Side chains at the interface of a nanobody and a YdhG-like protein

The starting design is a nanobody (VHH) of 116 residues that sits against a mostly helical surface near the N-terminus of its target, a bacterial YdhG-like domain-containing protein. All structures here are modelled, and every statement about binding is a prediction drawn from them, not a measurement.

Target sequence: MEEQHRTQLEDYFLSAPAAAQEKLQELRDILRGVAPSARELLKWGKPAFESNTILFAYAAHKAHLSFIPTGPALEPFKKELSGYTVKKDSVQFPYDQPLPGELIRKIAQYRKEDVEERGAKWKY

Starting nanobody: EVQLVESGGGLVQPGRSLTLSCAASGFNLINYIRGWYRQAPGKQRELVAAIRGGRTIYADSVKGRFTISRDNAKNSIYLQMNSLRPEDTALYYCAAWELFGTFKYWGQGTQVTVSS

Modelled complex:
Amino acid sequence: MEEQHRTQLEDYFLSAPAAAQEKLQELRDILRGVAPSARELLKWGKPAFESNTILFAYAAHKAHLSFIPTGPALEPFKKELSGYTVKKDSVQFPYDQPLPGELIRKIAQYRKEDVEERGAKWKY
Amino acid sequence: EVQLVESGGGLVQPGRSLTLSCAASGFNLINYIRGWYRQAPGKQRELVAAIRGGRTIYADSVKGRFTISRDNAKNSIYLQMNSLRPEDTALYYCAAWELFGTFKYWGQGTQVTVSS
Repeated sequence: MEEQHRTQLEDYFLSAPAAAQEKLQELRDILRGVAPSARELLKWGKPAFESNTILFAYAAHKAHLSFIPTGPALEPFKKELSGYTVKKDSVQFPYDQPLPGELIRKIAQYRKEDVEERGAKWKY
Repeated sequence: EVQLVESGGGLVQPGRSLTLSCAASGFNLINYIRGWYRQAPGKQRELVAAIRGGRTIYADSVKGRFTISRDNAKNSIYLQMNSLRPEDTALYYCAAWELFGTFKYWGQGTQVTVSS
């Protein structure tokens, strides 16, 4: 990770709410495990993993994290996501609940394969 | 061997103050994020305060009442807890971790009980 990008990500993480701190690191660790070769940087003020295109982004809000893998990447997981707030391109994970780590990993893996094998882009 | 040792817990009345201390051995705290977590019975552990460089983080529930500080020469951090409330009752843990890495260590905890 380039030093400039590292500094920007550190500032983002350290500026996030105290309630977000452990879960931000947990989410990042899962996503890094799925895409170890992707670059990490800020896009539109949000941490993102990027290869030929943005694979996924995430953000910390007051009471929840947003995981942003794109809308099409969420579709195959609708049933497993039924207990969460799902937006057009993202899903929210409240800080007062454990992260569904295996589900996050599956969605991230599906998005990565979609990009690498099927030519998926960031915007649909 | 890496070790974090907390001290300063105890039983205090509401409105009083306590100072928690945490001393590290086997590694240098200056290289890590370090801070205080707490866990009350039946609740999830939560970050109370953390420090790295000149930047501090506080849980909303303790802002204005608690202050984290450091003494790099003593390889220690402290938590000054003022205006204590019964809801601050918890086991308080010192922790040190890397933001982007695998290092993460916890102390054994020190009990703080705020009660009449």

Residues are numbered sequentially along each chain, not by an antibody scheme. In the nanobody's CDR3 loop, Phe100 nestles among target Met1, Arg6, Leu9, Glu10, Phe13 and Arg28, while Leu99 lies against target Glu10, Phe13 and Gln25. In CDR2, Ile57 meets target Leu14, Ala18 and Gln21, and Arg55 rests on target Leu14 while hydrogen bonding to Ser15 and the backbone of Asp11. The framework also takes part: Leu47 covers target Ala18 and Gln21, Tyr37 leans on target Glu22, and Arg45 forms a salt bridge with that same glutamate. Each round edits the working design, meaning the best so far, and is judged against it.

Round 1 makes the CDR2 edit Arg55Lys, and predicted binding is reduced. Lysine keeps the positive charge but lacks the guanidinium group, which can donate hydrogen bonds in several directions. It may therefore be less able to hold target Asp11 and Ser15 together in this design. The variant cannot be placed reliably on the target, so its contacts are unknown.

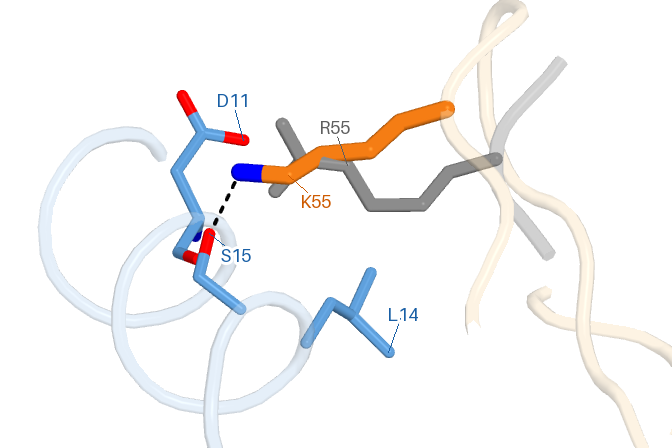
Arg55Lys beside target Asp11, Leu14 and Ser15, with the old side chain in gray, the new one in orange and target residues in blue. The close-ups each come from a single predicted structure, whose polar contacts are dashed; the text follows the consensus of the predictions, so the two can differ.

In round 2, Phe100Gln in CDR3 brings a large predicted loss. The phenyl ring had lain against target Met1, Leu9 and Phe13 and alongside Arg6, Glu10 and Arg28, whose side chains offer nonpolar stretches despite their charged tips. No dependable binding mode emerges with glutamine, but a flexible, polar amide is plausibly a poor substitute for a flat hydrophobic ring in such surroundings.

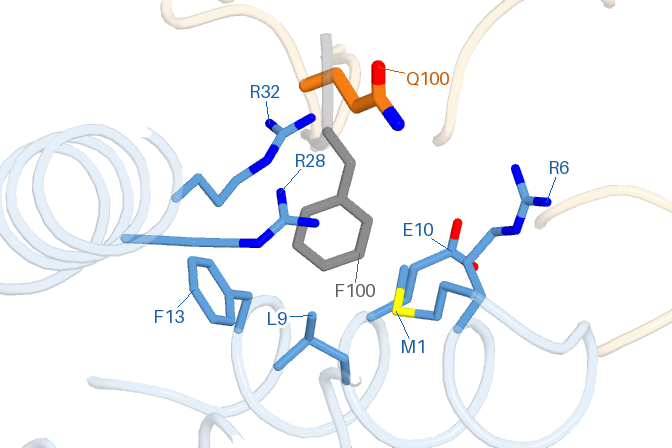
Phe100Gln among target residues including Met1, Arg6, Leu9, Phe13 and Arg28.

Round 3 tries Ala59Glu in CDR2, which ranks worse. The alanine only grazes target Ala18, and the variant's position on the target is uncertain. A longer, charged side chain may be hard to accommodate there, although so faint a contact does not establish the cause.

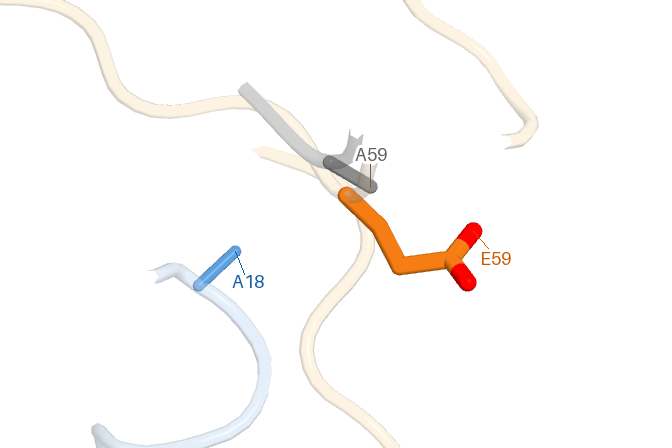
Ala59Glu near target Ala18.

Arg55Asn, in round 4, gives a far poorer predicted binder. Asparagine can form hydrogen bonds, but it is much shorter than arginine and probably cannot lie across target Leu14 and still reach Asp11 or Ser15. That reading rests on the old contacts, since the new complex is not modelled with confidence.

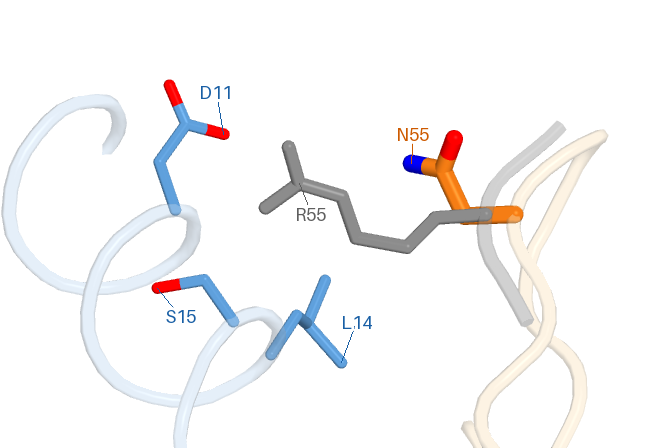
Arg55Asn with target Asp11, Leu14 and Ser15.

Round 5 combines Arg52Ser/Phe100Tyr, and the pair ranks far worse. Arg52 in CDR2 had only brushed target Glu10 and Leu14, whereas Phe100 was closely surrounded. Tyrosine adds a hydroxyl that needs both room and a polar partner, and serine removes a positive charge near target Glu10. Either could be costly, and the variant yields no trustworthy arrangement to inspect.

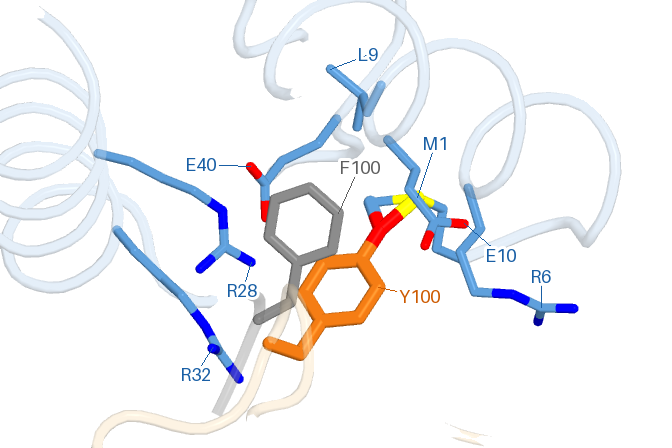
Phe100Tyr with target residues including Met1, Arg6, Leu9, Glu10 and Arg28.

With Arg55Lys/Thr102Asp in round 6, predicted binding is essentially unchanged. Lys55 keeps the hydrogen bond to target Ser15 but gives up the contacts with Asp11 and Leu14. Position 102 in CDR3 makes no lasting contact as either residue. Meanwhile the nanobody's Arg52 gains a salt bridge to target Glu10 and settles against Leu14, which may offset what is lost at position 55. The edits are not kept.

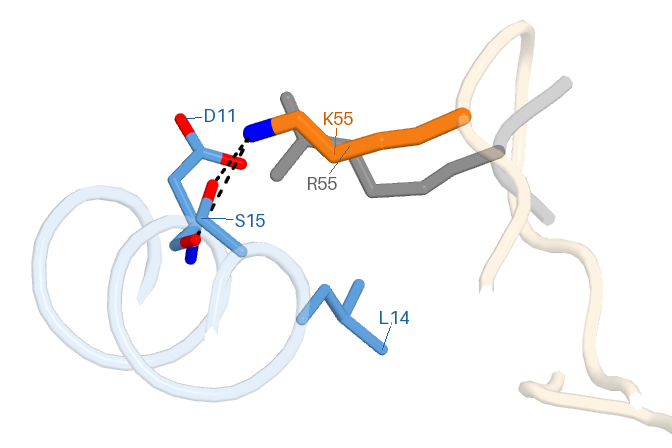
Arg55Lys alongside target Asp11, Leu14 and Ser15.

Round 7 introduces Trp97His/Phe100Tyr in CDR3, for a large predicted loss. Trp97 had made only glancing contact with target Gln25, and the variant has no reliable placement. Both designs carrying Tyr100 have now fared badly, which casts suspicion on the added hydroxyl. Each carries a second edit, however, so tyrosine alone cannot be blamed.

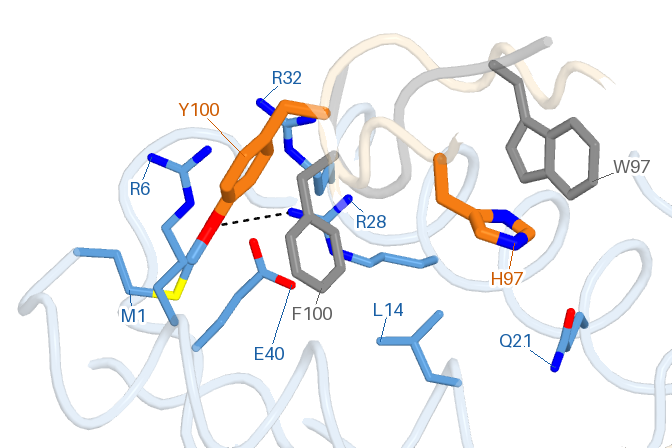
Trp97His/Phe100Tyr with target residues including Met1, Arg6, Leu14, Gln21 and Arg28.

In round 8, Trp97Phe/Glu98Gly greatly reduces predicted binding. Both original residues merely skim target Gln25, so direct contacts do not explain the size of the loss, and how the variant would sit is unresolved. One possibility is that a smaller ring and a flexible glycine loosen the stretch of CDR3 that presents Leu99 and Phe100.

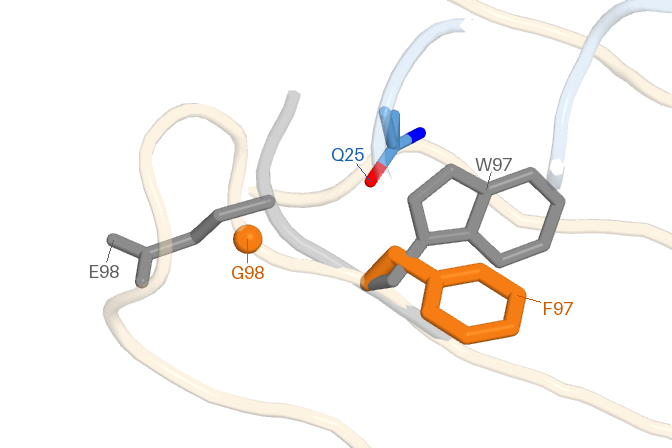
Trp97Phe/Glu98Gly near target Gln25, with the variant laid onto the earlier design's pose.

Round 9 makes the CDR2 edit Tyr58Ser and ranks worse. Serine, like tyrosine, lightly touches target Ala18, and the differences appear elsewhere: the nanobody's Arg45 loses its salt bridge to target Glu22, and its Ile57 no longer lies against target Ala18. A new salt bridge from Arg52 to target Glu10 is apparently not enough to compensate. The tyrosine may help set how the nanobody sits. The starting sequence remains the working design.

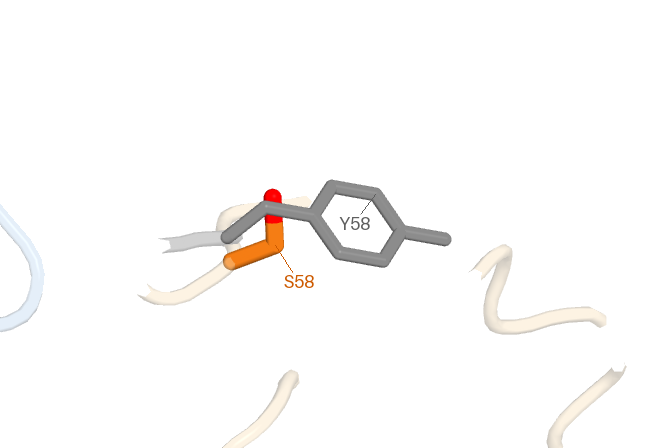
Tyr58Ser, with no target residue near enough to be drawn.

Round 10 makes the CDR2 edit Arg52Lys and yields a predicted gain. Where arginine only brushed target Glu10 and Leu14, lysine forms a salt bridge with the glutamate and lies against the leucine. Its slimmer, slightly shorter side chain seems to suit this spacing, offering a charged tip to one residue and a hydrocarbon stem to the other. Lys52 enters the working design.

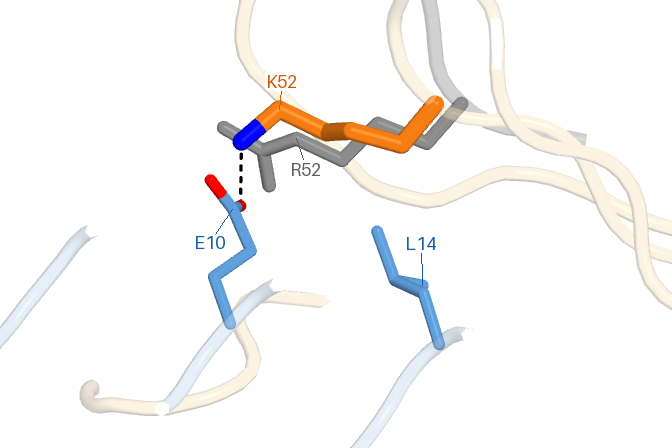
Arg52Lys with target Glu10 and Leu14.

Arg55Gln, in round 11, ranks about level with the new working design. Glutamine loses arginine's contacts with target Asp11 but still rests on Leu14 and hydrogen bonds to Ser15. A positive charge at position 55 thus appears dispensable here. Glutamine's extra methylene may explain why it is tolerated when asparagine was not, though Lys52 is now present as well. Arg55 stays.

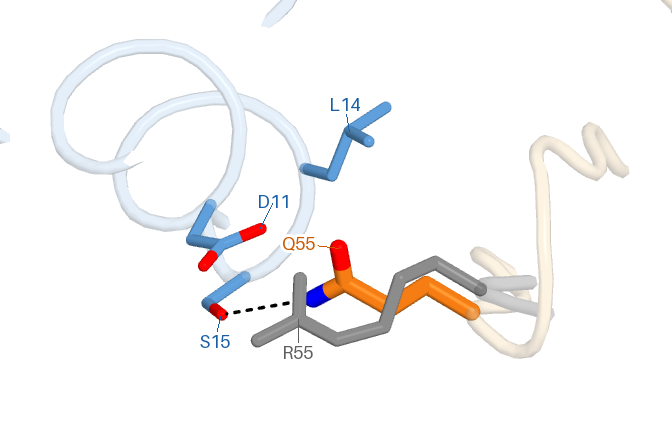
Arg55Gln beside target Asp11, Leu14 and Ser15.

In round 12, the CDR1 edit Ile33Val improves predicted binding. Isoleucine had pressed against target Leu14, while valine, one carbon smaller, scarcely reaches it. Less contact does not by itself explain a gain. Since the nanobody's Lys52, Arg55 and Ile57 also gather around that leucine, the smaller residue may ease crowding. The working design now carries Val33 and Lys52.

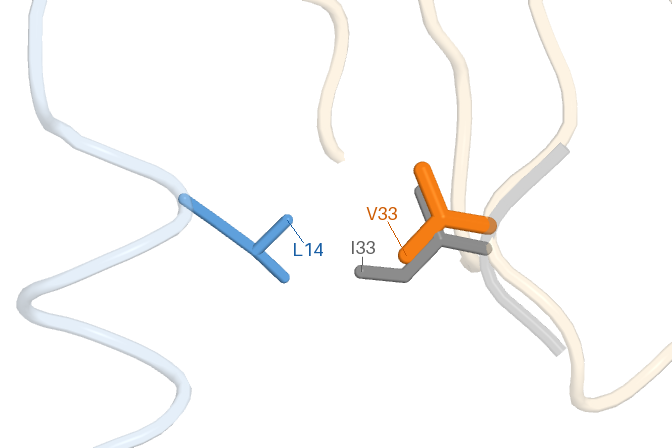
Ile33Val next to target Leu14.

Round 13 applies the same substitution in CDR2, Ile57Val, with no appreciable change in predicted binding. Valine stays against target Leu14 and Ala18 but loses Gln21. This suggests that the contact between position 57 and the glutamine adds little. The working design retains Ile57.

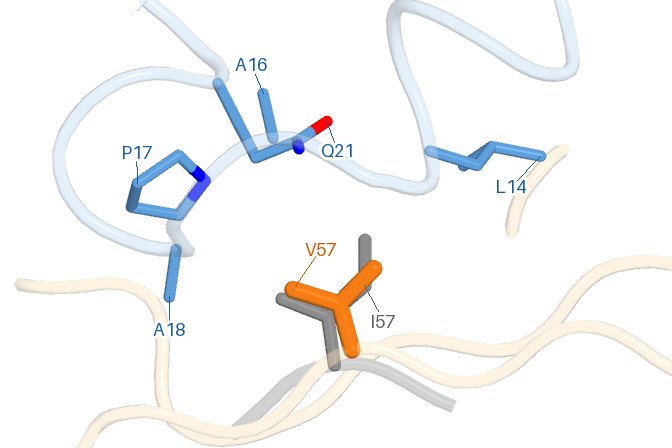
Ile57Val with target Leu14, Ala16, Pro17, Ala18 and Gln21.

Arg55Leu makes a poorer predicted binder in round 14. In the working design, Arg55 now forms a salt bridge with target Asp11, besides its hydrogen bond to Ser15 and its contact with Leu14. Leucine preserves only the last of these. A branched, wholly nonpolar side chain may be ill suited to a spot flanked by aspartate and serine, and the edit is dropped.

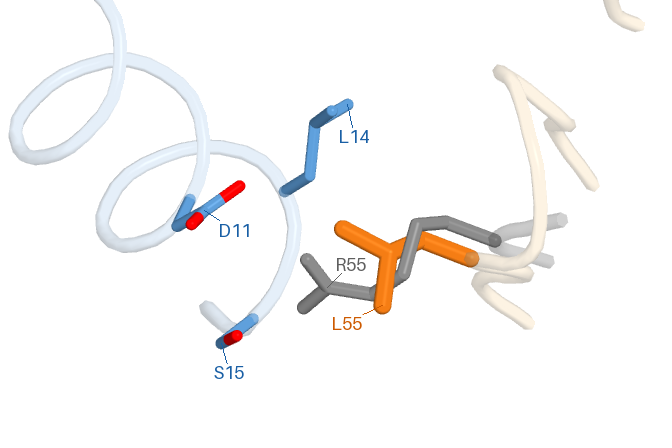
Arg55Leu near target Asp11, Leu14 and Ser15.

Round 15 pairs Arg55Lys/Phe103Ala, and the variant ranks better. Lys55 rests on target Leu14 without arginine's bonds to Asp11 and Ser15, and position 103 in CDR3 has no persistent target contact before or after. The contacts therefore do not account for the result. Removing the phenyl ring might let CDR3 settle differently, but neither edit is tried alone in this background. Both join the working design.

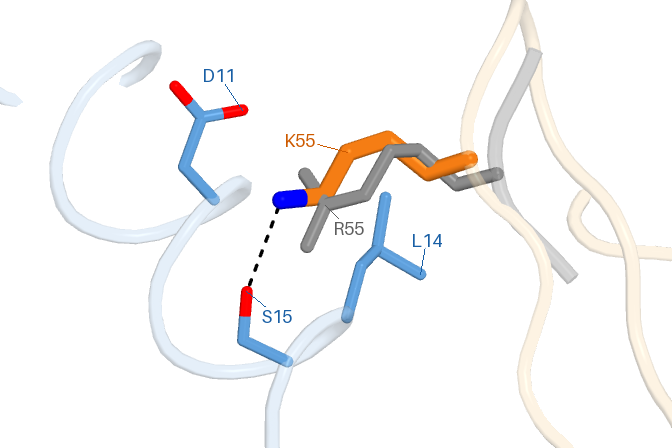
Arg55Lys with target Asp11, Leu14 and Ser15.

In round 16, Trp97Leu produces a predicted loss. The faint contact with target Gln25 disappears, and the effects spread: target Glu22 loses a hydrogen bond from the nanobody's Tyr37 and a salt bridge from its Lys104, and Leu99 parts from target Leu14. In exchange, Val33 closes on target Leu14 and Lys55 forms a salt bridge with target Asp11. The bulky tryptophan probably supports the surrounding interface more than it grips the target, and it is retained.

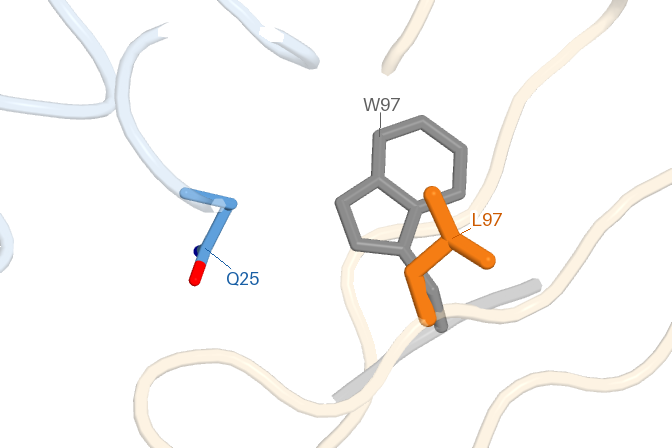
Trp97Leu near target Gln25.

The best design overall is that of round 15, which carries Ile33Val/Arg52Lys/Arg55Lys/Phe103Ala. It is a far better predicted binder than the start, and its interface is modelled with confidence.

Final nanobody: EVQLVESGGGLVQPGRSLTLSCAASGFNLINYVRGWYRQAPGKQRELVAAIKGGKTIYADSVKGRFTISRDNAKNSIYLQMNSLRPEDTALYYCAAWELFGTAKYWGQGTQVTVSS

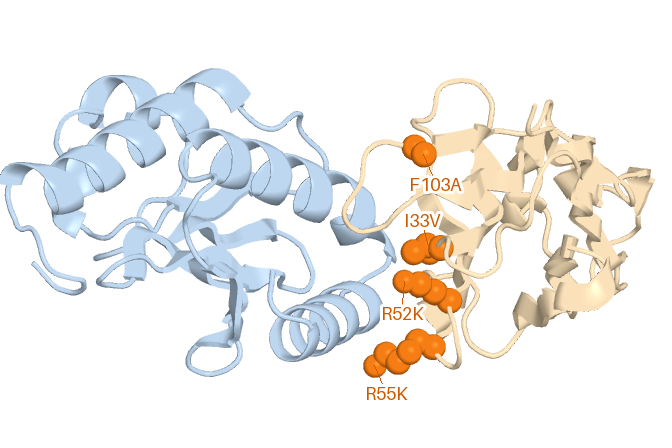
The whole final complex, with the target in pale blue, the nanobody in pale orange and the side chains that differ from the start as orange spheres.

Against this target, the predictions favor a hydrophobic center with charged partners on either side. The nanobody's Phe100 fills the site around target Leu9 and Phe13, Leu99 spans target Glu10, Phe13 and Leu14, and Leu47 and Ile57 cover the surface around target Ala18, with valine about as good at 57. Lysine at 52 pairs with target Glu10, while Tyr37, Arg45 and Lys104 converge on target Glu22. Valine is preferred to isoleucine at 33.

At nanobody position 55, the predictions favor a long side chain with a polar or charged end over asparagine or leucine. The choice depends on the rest of the sequence, since lysine ranks worse alone in the starting design yet appears in the best one together with Ala103. They disfavor glutamine at 100 and glutamate at 59, and they give reason for caution with tyrosine at 100. They also favor keeping Trp97 and Tyr58, large aromatic residues that hardly touch the target but appear to hold other contacts in place.